User: How does a small protein grip a site that mixes greasy helix faces, an exposed strand and scattered charges? The target is the UPF0102 protein B0D78_09550 from Pyramidobacter, possibly just one domain of it, and the binder is a 64-residue minibinder.

Target sequence: MGRLLKPARPAKDTESGILTQAERAFFLAKQRAAVGRWAEELAAAFLQARGLKILERNVRERFSELDLIALEGNVLVFVEVRCRRKNPVMSAQDSIGPLKWKRLVRGAELYTLRRRWRGEWRMDLVSVDVDHERWHLRWLRYLEMEGADDRGC

Starting binder: MSDISSDEERELAEILQSLVKILAEIFDGNAENREKVRRFAAAAVRQFLGDDDEVTFDWSDVEE

Predicted complex (target, then binder):
């Protein structure tokens, strides 16, 4: 357990503060588990508040599962949702490997073909990073693994 | 006036309900915590309706 002479929160009149530390650690662990289960609900609520219309959730395609599919105006938006412990050095975008990215793009392309979508579409990321009692939600629009060529979409 | 707010009120209510469900699971739906959860959810909705692409939720800031 290590030395703990620094209680995280003021405890009433308790001399040790150990119970308060245990309660805080339990709360933080519970908070992370809840955020993991509800990360897509948080992302959907955030996007709705920003004016996007959520069309579908957890759509299975042959090569991937698409977390959220939304409309922003006339643009079809495929949103990947990530929940993780905050990493001060590595961005949430860097957590998506090249193989996962290819599968997501393929799934989005298949979805557009099946729905006869002829308009613009893009990939977005919503990450929920947990750091103690803080939840940091970040929306990264126009997610791309590379600038490829400039033929546009 | 009220013609715009009717649909916007429904959307805001759905957002608030989603946040309340999430927060209630975190805090076990304890009756003593329900009012704090509602105040936190209202503050979070206010941040969600902003223009920033980043939003921070800090439970320790919910005092009123």
């Amino acid at each position: 357990m290590g030395r703990l002479l620094k209680p995280a929160r003021p405890a009433k009149d308790t001399e040790s503060g150990i119970l308060t530390q245990a309660e805080r650690a339990f709360f933080l662990a519970k908070q992370r588990a809840a955020v993991g289960r509800w990360a897509e609900e948080l992302a959907a609520a955030f996007l709705q508040a920003r004016g996007l219309k959520i069309l579908e959730r957890n759509v299975r395609e042959r090569f991937s599962e698409l977390d959220l599919i939304a409309l922003e105006g006339n643009v079809l938006v495929f949103v990947e949702v990530r929940c993780r412990r905050k990493n001060p050095v590595m961005s949430a975008q860097d957590s998506i490997g090249p193989l996962k990215w290819k599968r997501l793009v393929r799934g989005a392309e298949l979805y557009t073909l099946r729905r006869r979508w002829r308009g613009e579409w893009r990939m977005d990321l919503v990450s929920v990073d947990v750091d103690h009692e803080r939840w940091h939600l970040r929306w990264l629009r126009y997610l791309e693994m590379e600038g490829a060529d400039d033929r546009g979409c | 006036m009220s013609d715009i707010s009717s649909d916007e009120e429904r959307e805001l209510a759905e957002i608030l309900q989603s946040l309340v469900k999430i927060l209630a699971e975190i805090f076990d739906g304890n009756a003593e915590n329900r009012e704090k959860v509602r105040r936190f959810a209202a503050a979070a909705v206010r941040q969600f309706l902003g223009d920033d692409d980043e939003v921070t939720f800090d439970w320790s800031d919910v005092e009123e």

Reply: It has to cover nonpolar surface while giving buried polar groups a partner. The starting binder lays its first two helices against the target's helical surface and pairs its strand with the target's Trp135 to Trp139. All structures and binding effects here are model predictions, so experiments might show something different.

User: Each round changes the best binder so far, the parent. What does Phe48Tyr do in the second helix?

Reply: It ranks lower and is dropped. Phe48 sits against target Ala45, Phe46 and Ala49, with a backbone hydrogen bond to Arg50. The tyrosine variant cannot be placed reliably, perhaps because its hydroxyl is unwelcome on this nonpolar patch.

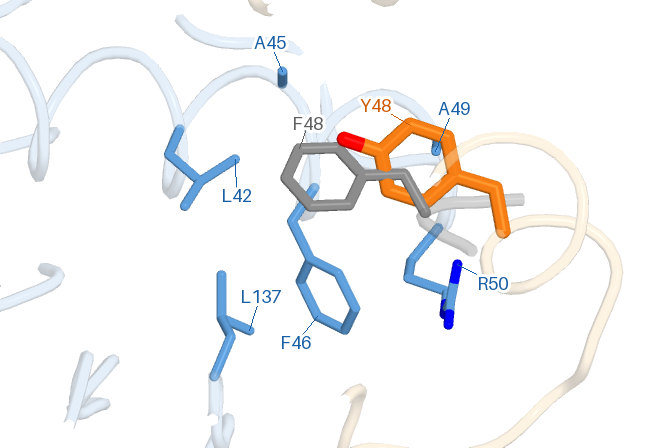
Phe48Tyr near target Ala45, Phe46 and Ala49; in close-ups, old side chains are gray, new ones orange and target residues blue. These views use one predicted model apiece and draw its polar contacts as dashes; some don't hold up in repeat predictions, and the text doesn't count them.

User: And Ile15Val, in the first helix?

Reply: The ranking is about level, so the parent stays. Isoleucine touches target Gln48 and Ala49, valine touches Ala45 and Ala49, and binder Phe48 picks up target Leu42. Either branched side chain seems adequate.

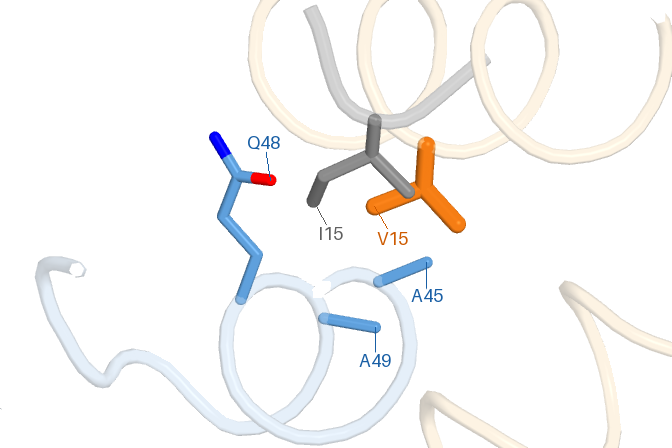
Ile15Val with target Ala45, Gln48 and Ala49.

User: What about reversing a charge on that helix with Glu25Lys?

Reply: The calculation has no real preference, and Glu25 stays. Its salt bridge to target Arg37 disappears, but lysine still lies against Trp38. That ion pair apparently contributes little, as is common near solvent.

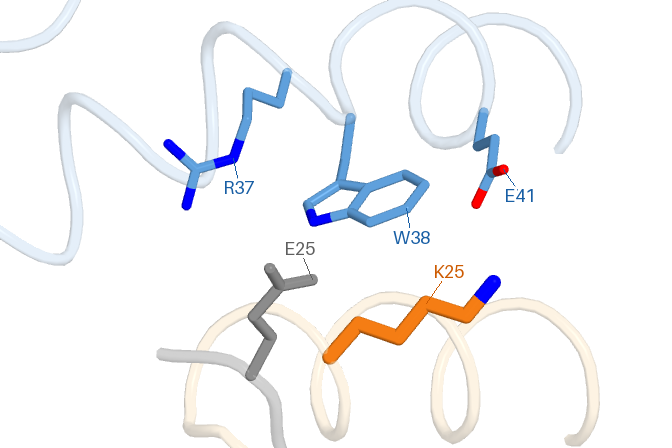
Glu25Lys with target Arg37, Trp38 and Glu41.

User: How does Ala44Leu fare in the second helix?

Reply: It ranks higher and becomes the parent. Neither residue touches the target consistently, and binder Phe48 even loses target Ala49, so the contacts don't explain the gain. Leucine might improve the binder's own packing.

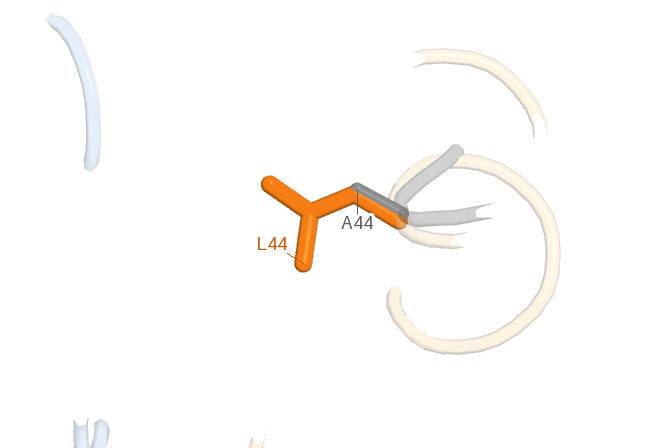
Ala44Leu, with no target residue close enough to draw.

User: What about Leu49Lys in the second helix, with Glu54Lys and Thr56Val in the strand?

Reply: The set is strongly disfavored by the calculation and is discarded. In the parent, Leu49 meets target Ala49, Glu54 touches His136 and forms a salt bridge with Arg138, and Thr56 rests against Arg134. The variant has no dependable placement. Lysine beside arginine could be repulsive, but no single change can be blamed.

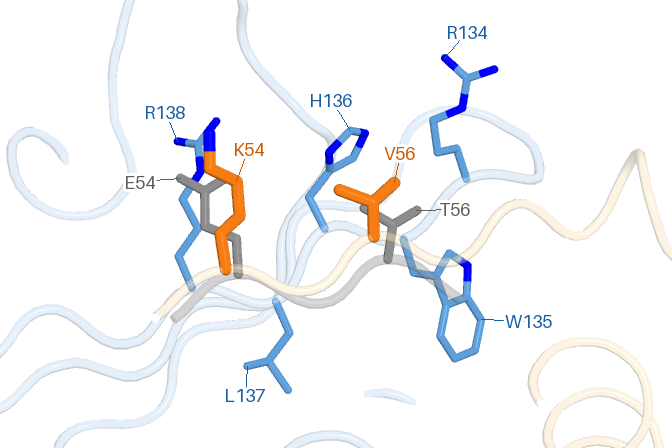
Glu54Lys and Thr56Val beside target Arg134 through Arg138.

User: And Ile26Gln in the first helix, Asp52Gln in the loop before the strand, and Trp59Leu in the third helix?

Reply: Together they rank lower, leaving the parent in place. The binder shifts: position 26 trades target Gln31 and Trp135 for Phe27 and Trp38, and binder Glu25 loses Trp38. Positions 52 and 59 keep their backbone bonds to target Arg50 and Glu133, with Leu59 also resting against Glu133. Making position 26 polar may cost something, though it isn't tested alone.

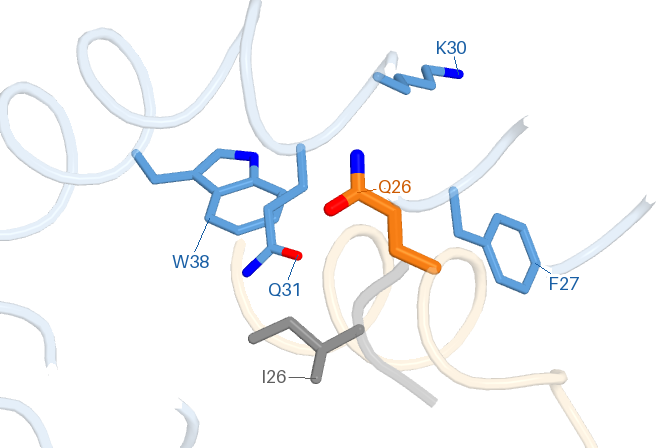
Ile26Gln near target Phe27, Gln31 and Trp38, with the old binder laid onto the new pose.

User: What happens with Phe48Met?

Reply: It ranks far lower, so phenylalanine stays. The parent's ring contacts target Ala45, Phe46 and Leu137, while the methionine variant finds no convincing position. Methionine is nonpolar too, so together with the tyrosine result this suggests a preference for a flat, rigid ring without a polar tip.

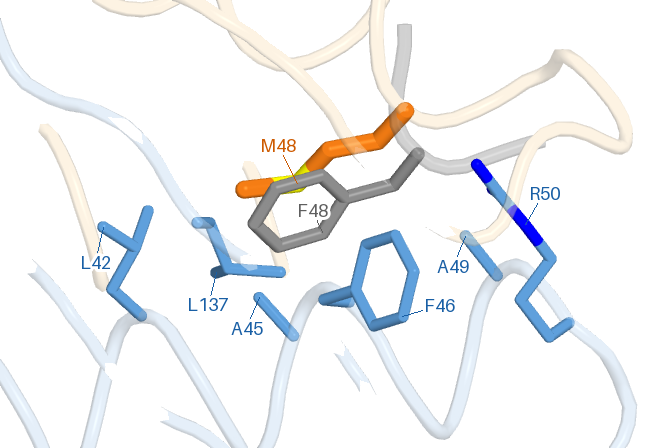
Phe48Met among target Ala45, Phe46 and Leu137.

User: And Asp53Ser, just before the strand?

Reply: The calculation strongly disfavors it, and it is dropped. Asp53 lies against target Trp139 and pairs with its backbone; with serine, the binding mode becomes uncertain. Serine could make the same backbone bond, so aspartate may matter for shaping the loop or complementing the target's nearby arginines.

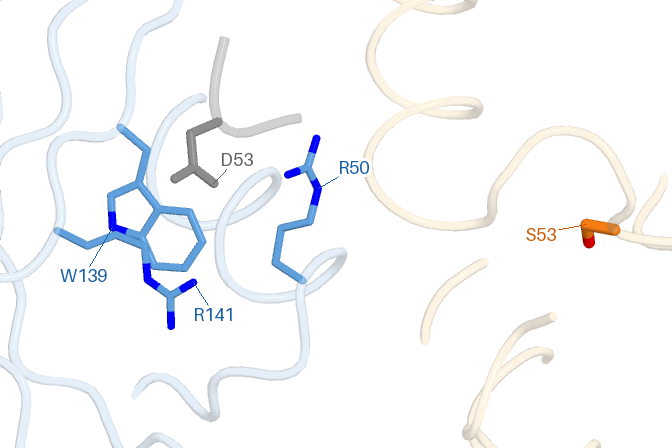
Asp53Ser near target Arg50, Trp139 and Arg141, with the variant laid onto the earlier pose.

User: What does Gln47Tyr do in the second helix?

Reply: This ranks far below the parent and isn't kept. Gln47 contributes a backbone hydrogen bond to target Arg50, and the variant has no trustworthy pose. Losing glutamine's side chain needn't break that bond, so the contacts leave the cause open. The bulky ring might crowd its surroundings.

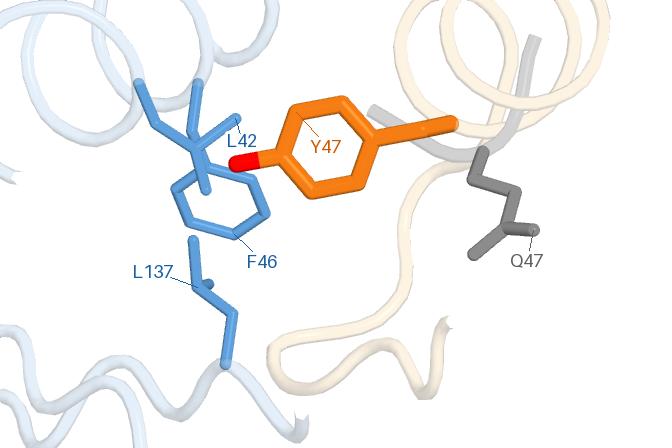
Gln47Tyr with target Leu42, Phe46 and Leu137.

User: Suppose Ile22Gly in the first helix comes with Phe48Met and Trp59Pro.

Reply: The combination ranks lower, and the parent stands. Ile22 covers target Trp38, Glu41 and Leu42, whereas glycine only grazes Trp38. Met48 does settle here, against target Leu42, Ala45 and Phe46, and Pro59 touches Glu133 without tryptophan's backbone bond. Binder Leu19 and Leu23 gain contact with target Trp38, while binder Ile15 and Glu25 lose contacts. Glycine removes packing and tends to destabilize helices, but its share of the loss is unknown.

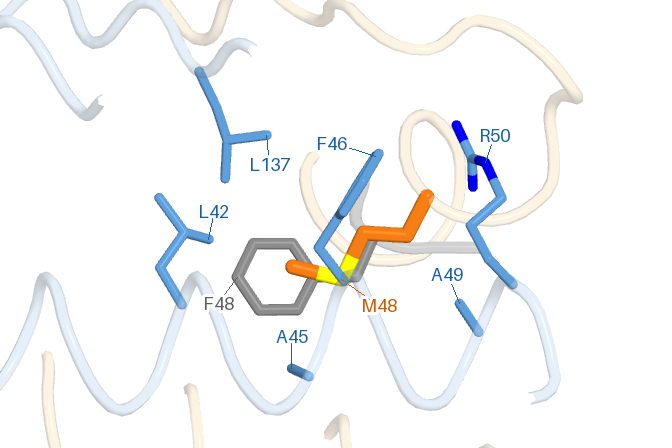
Phe48Met with target Leu42, Ala45 and Phe46.

User: What about Phe27Ser, in the first helix?

Reply: It is disfavored by the calculation and set aside. The binder's Phe27 meets the target's own Phe27, while serine makes no lasting contact, and binder Ile22 loses target Leu42. The ring probably helps seat this end of the helix.

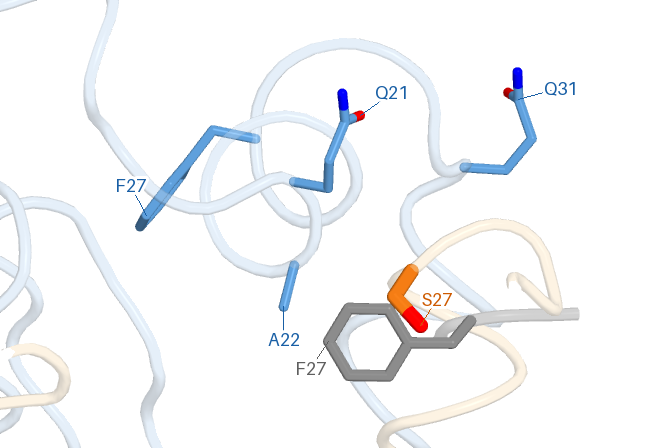
Binder Phe27Ser near target Phe27 and Gln31.

User: And Leu19Val, in the same helix?

Reply: The calculation favors it, making it the new parent. Leucine rests against target Ala45, which valine hardly reaches. The binder shifts, losing its Glu25 contact with target Trp38 and its Asp58 salt bridge to target Arg134. Those losses don't explain an improvement, though a smaller side chain may let the helix settle differently.

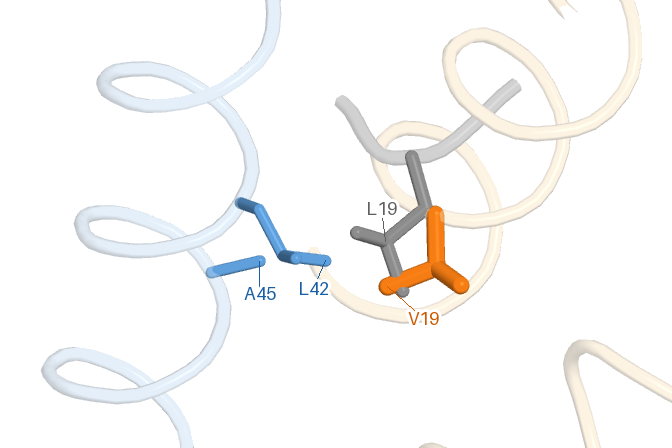
Leu19Val with target Leu42 and Ala45.

User: How do Ile15Asn, Val19His and Lys21Val do, all in the first helix?

Reply: They rank far lower, and none is kept. Asn15 gives up isoleucine's contacts with target Ala45, Gln48 and Ala49, and Val21 loses lysine's marginal one with Glu41. His19 reaches target Trp38 and Leu42 and hydrogen-bonds to Glu41, but the pose moves and binder Ile22 loses those last two partners. Polar groups may suit this helix face poorly, although the changes can't be separated.

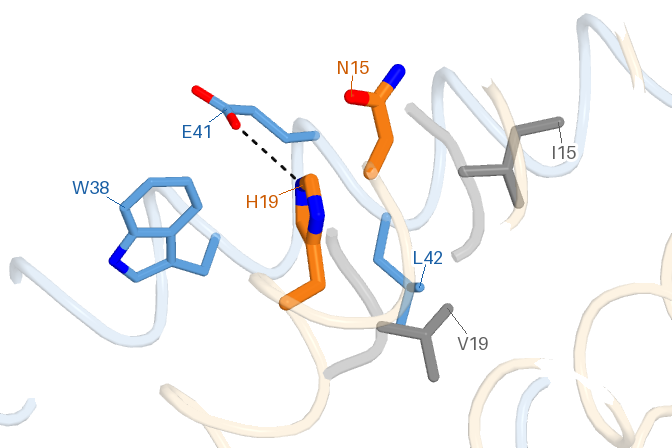
Val19His and Ile15Asn with target Trp38, Glu41 and Leu42, the old binder laid onto the new pose.

User: What about Leu23Trp in the first helix, Asp51Gly in the loop and Thr56Ser in the strand?

Reply: This set ranks higher and is carried forward. Leu23 has no regular partner, whereas tryptophan reaches target Trp38, Glu133 and Trp135. Gly51 makes a backbone hydrogen bond to target Arg50, which aspartate only brushes, and Ser56 exchanges threonine's Arg134 contact for a hydrogen bond to His136. The pose shifts, with binder Leu12 and Leu16 replacing Ile15 around target Ala45. The indole plausibly fills a gap, but the credit belongs to the group.

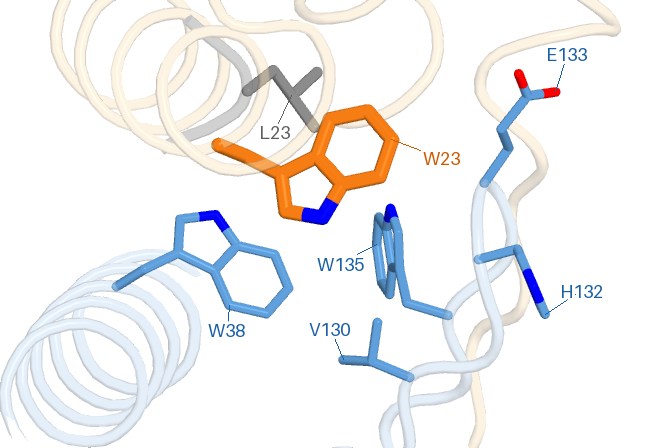
Leu23Trp near target Trp38, Glu133 and Trp135, with the old binder laid onto the new pose.

User: And Trp59Pro by itself?

Reply: It is favored by the calculation and joins the parent. Proline has no backbone NH, and it loses the hydrogen bond to target Glu133 while staying in contact. Binder Trp23 now bonds to that residue's backbone, though it leaves target Trp135. Binder Phe27 gains target Trp38, binder Val19 loses a backbone bond to it, and binder Asp58 no longer sits close to the like-charged target Glu133. Proline may help by making room for Trp23 or stiffening the start of the third helix.

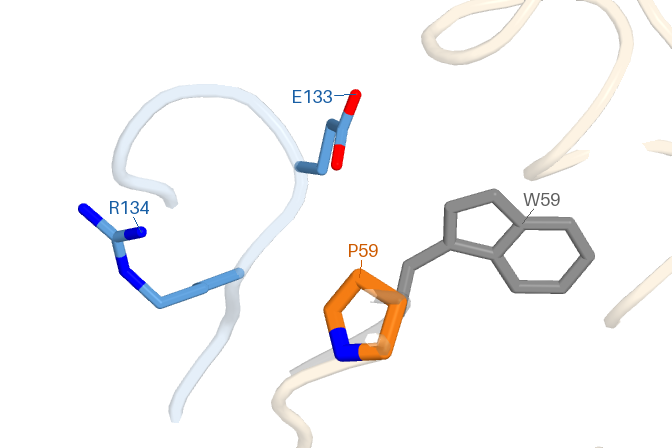
Trp59Pro with target Glu133 and Arg134.

User: What does Asp58Ser do, in the loop next door?

Reply: It ranks much lower, so aspartate stays. Serine keeps the contact with target Arg134 and adds a hydrogen bond to Glu133, while binder Ser56 and Asp61 gain polar links to Arg134. However, the pose shifts: binder Trp23 loses its bond to target Glu133, binder Phe27 leaves that residue, and binder Glu54 loses its bond to target His136. Aspartate may hold the loop in a shape that supports those interactions.

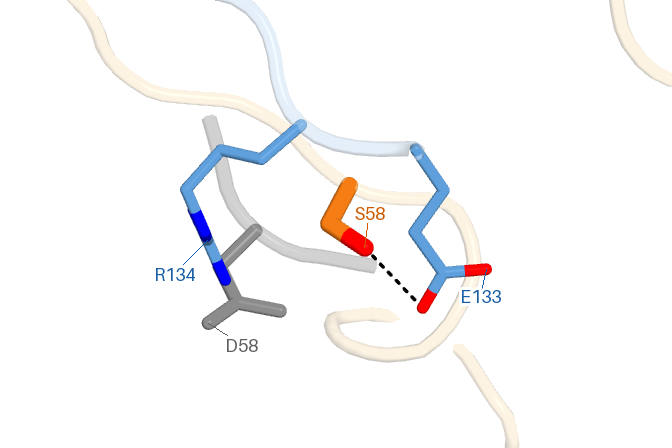
Asp58Ser with target Glu133 and Arg134.

User: How about Ile26Leu?

Reply: It ranks about the same, and Ile26 remains. Both isomers touch target Ala34 and Val35. Leucine adds target Trp38, and binder Val19 regains its backbone bond there, with no clear predicted benefit. Either nonpolar shape seems to serve.

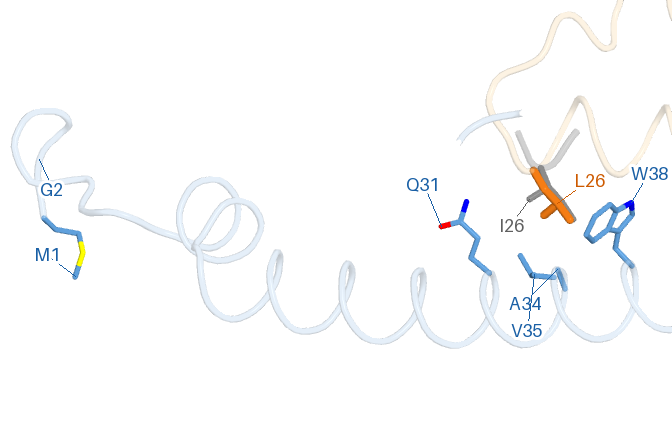
Ile26Leu near target Ala34, Val35 and Trp38.

User: And Ser2Arg, near the binder's N-terminus?

Reply: The ranking hardly moves, so the parent is retained. Serine has no stable partner, while arginine hydrogen-bonds to the backbone of target Gln48 and Ala49 and touches the target's Gly51. Pinning down a flexible end may cost about as much as those bonds return.

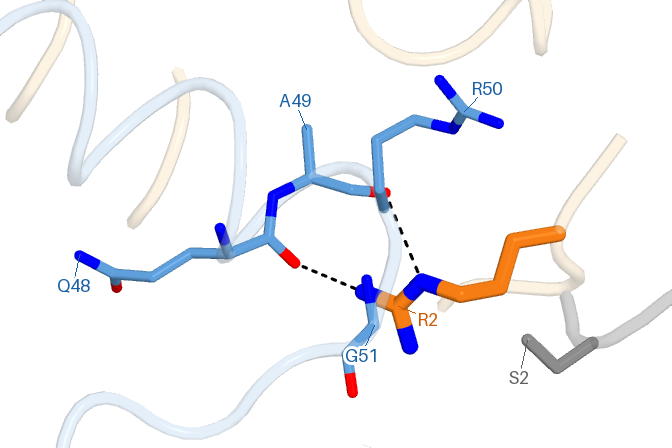
Ser2Arg beside target Gln48, Ala49 and Gly51.

User: What does Phe57Gln do in the strand?

Reply: It is heavily disfavored by the calculation and is rejected. Phe57 both pairs with the backbone of target Trp135 and lies against that residue. With glutamine, no reliable complex emerges, suggesting that the strand pairing needs nonpolar packing alongside it.

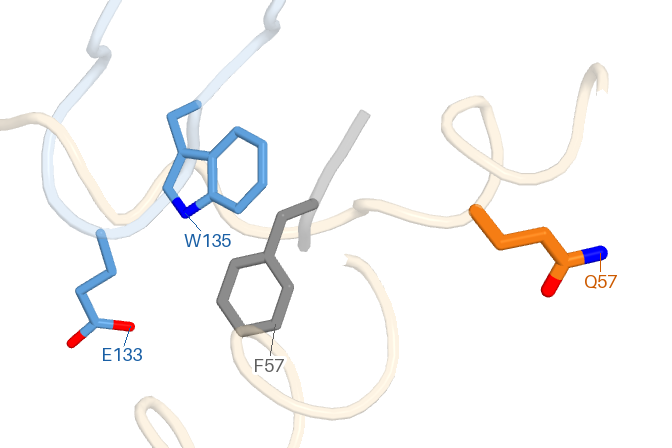
Phe57Gln near target Glu133 and Trp135, with the variant laid onto the earlier pose.

User: Which design comes out best overall?

Reply: The one carrying Leu19Val, Leu23Trp, Ala44Leu, Asp51Gly, Thr56Ser and Trp59Pro. It ranks far higher than the start, and its interface is predicted with confidence.

Final binder: MSDISSDEERELAEILQSVVKIWAEIFDGNAENREKVRRFAAALVRQFLGGDDEVSFDPSDVEE

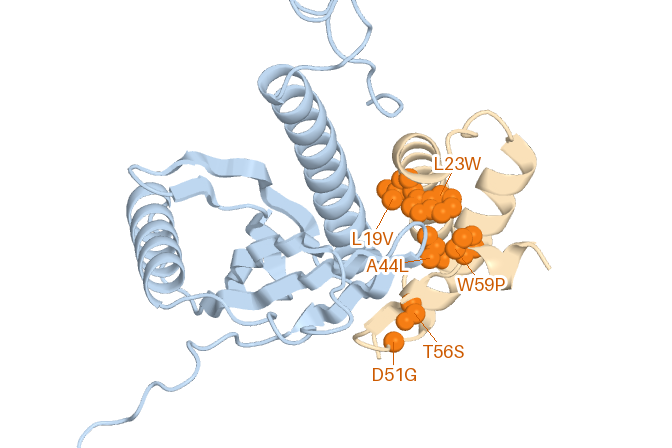
The final complex, with the target pale blue, the binder pale orange and side chains that differ from the start as orange spheres.

User: So what does this target want from a binder?

Reply: The predictions favor a nonpolar helical face joined to a paired strand. Binder Phe48 covers the target's Leu42, Ala45, Phe46 and Ala49, while binder Phe57 and Leu44 meet target Trp135. Along the first helix, the favored pattern is a compact valine at 19, rings at 23 and 27 near target Trp38 and Glu133, and aliphatic side chains at 12, 16, 22 and 26, though several of these are never tested alone.

Binder positions 53, 55 and 57 pair with the backbone of target Trp139, Leu137 and Trp135. Around them, the calculation prefers aspartate at 53 and 58 and, in the Trp23 design, proline at 59. The binder's loop backbone at 51 and 52 bonds to target Arg50, and its Glu54 and Ser56 bond to target His136.

The predictions argue against tyrosine or methionine at 48, tyrosine at 47, serine at 53 or 58, and polar replacements for the rings at 27 and 57. They show little reward for peripheral polar contacts, such as those from positions 2 and 25, and none for new hydrogen bonds that come with disruption of the established interface.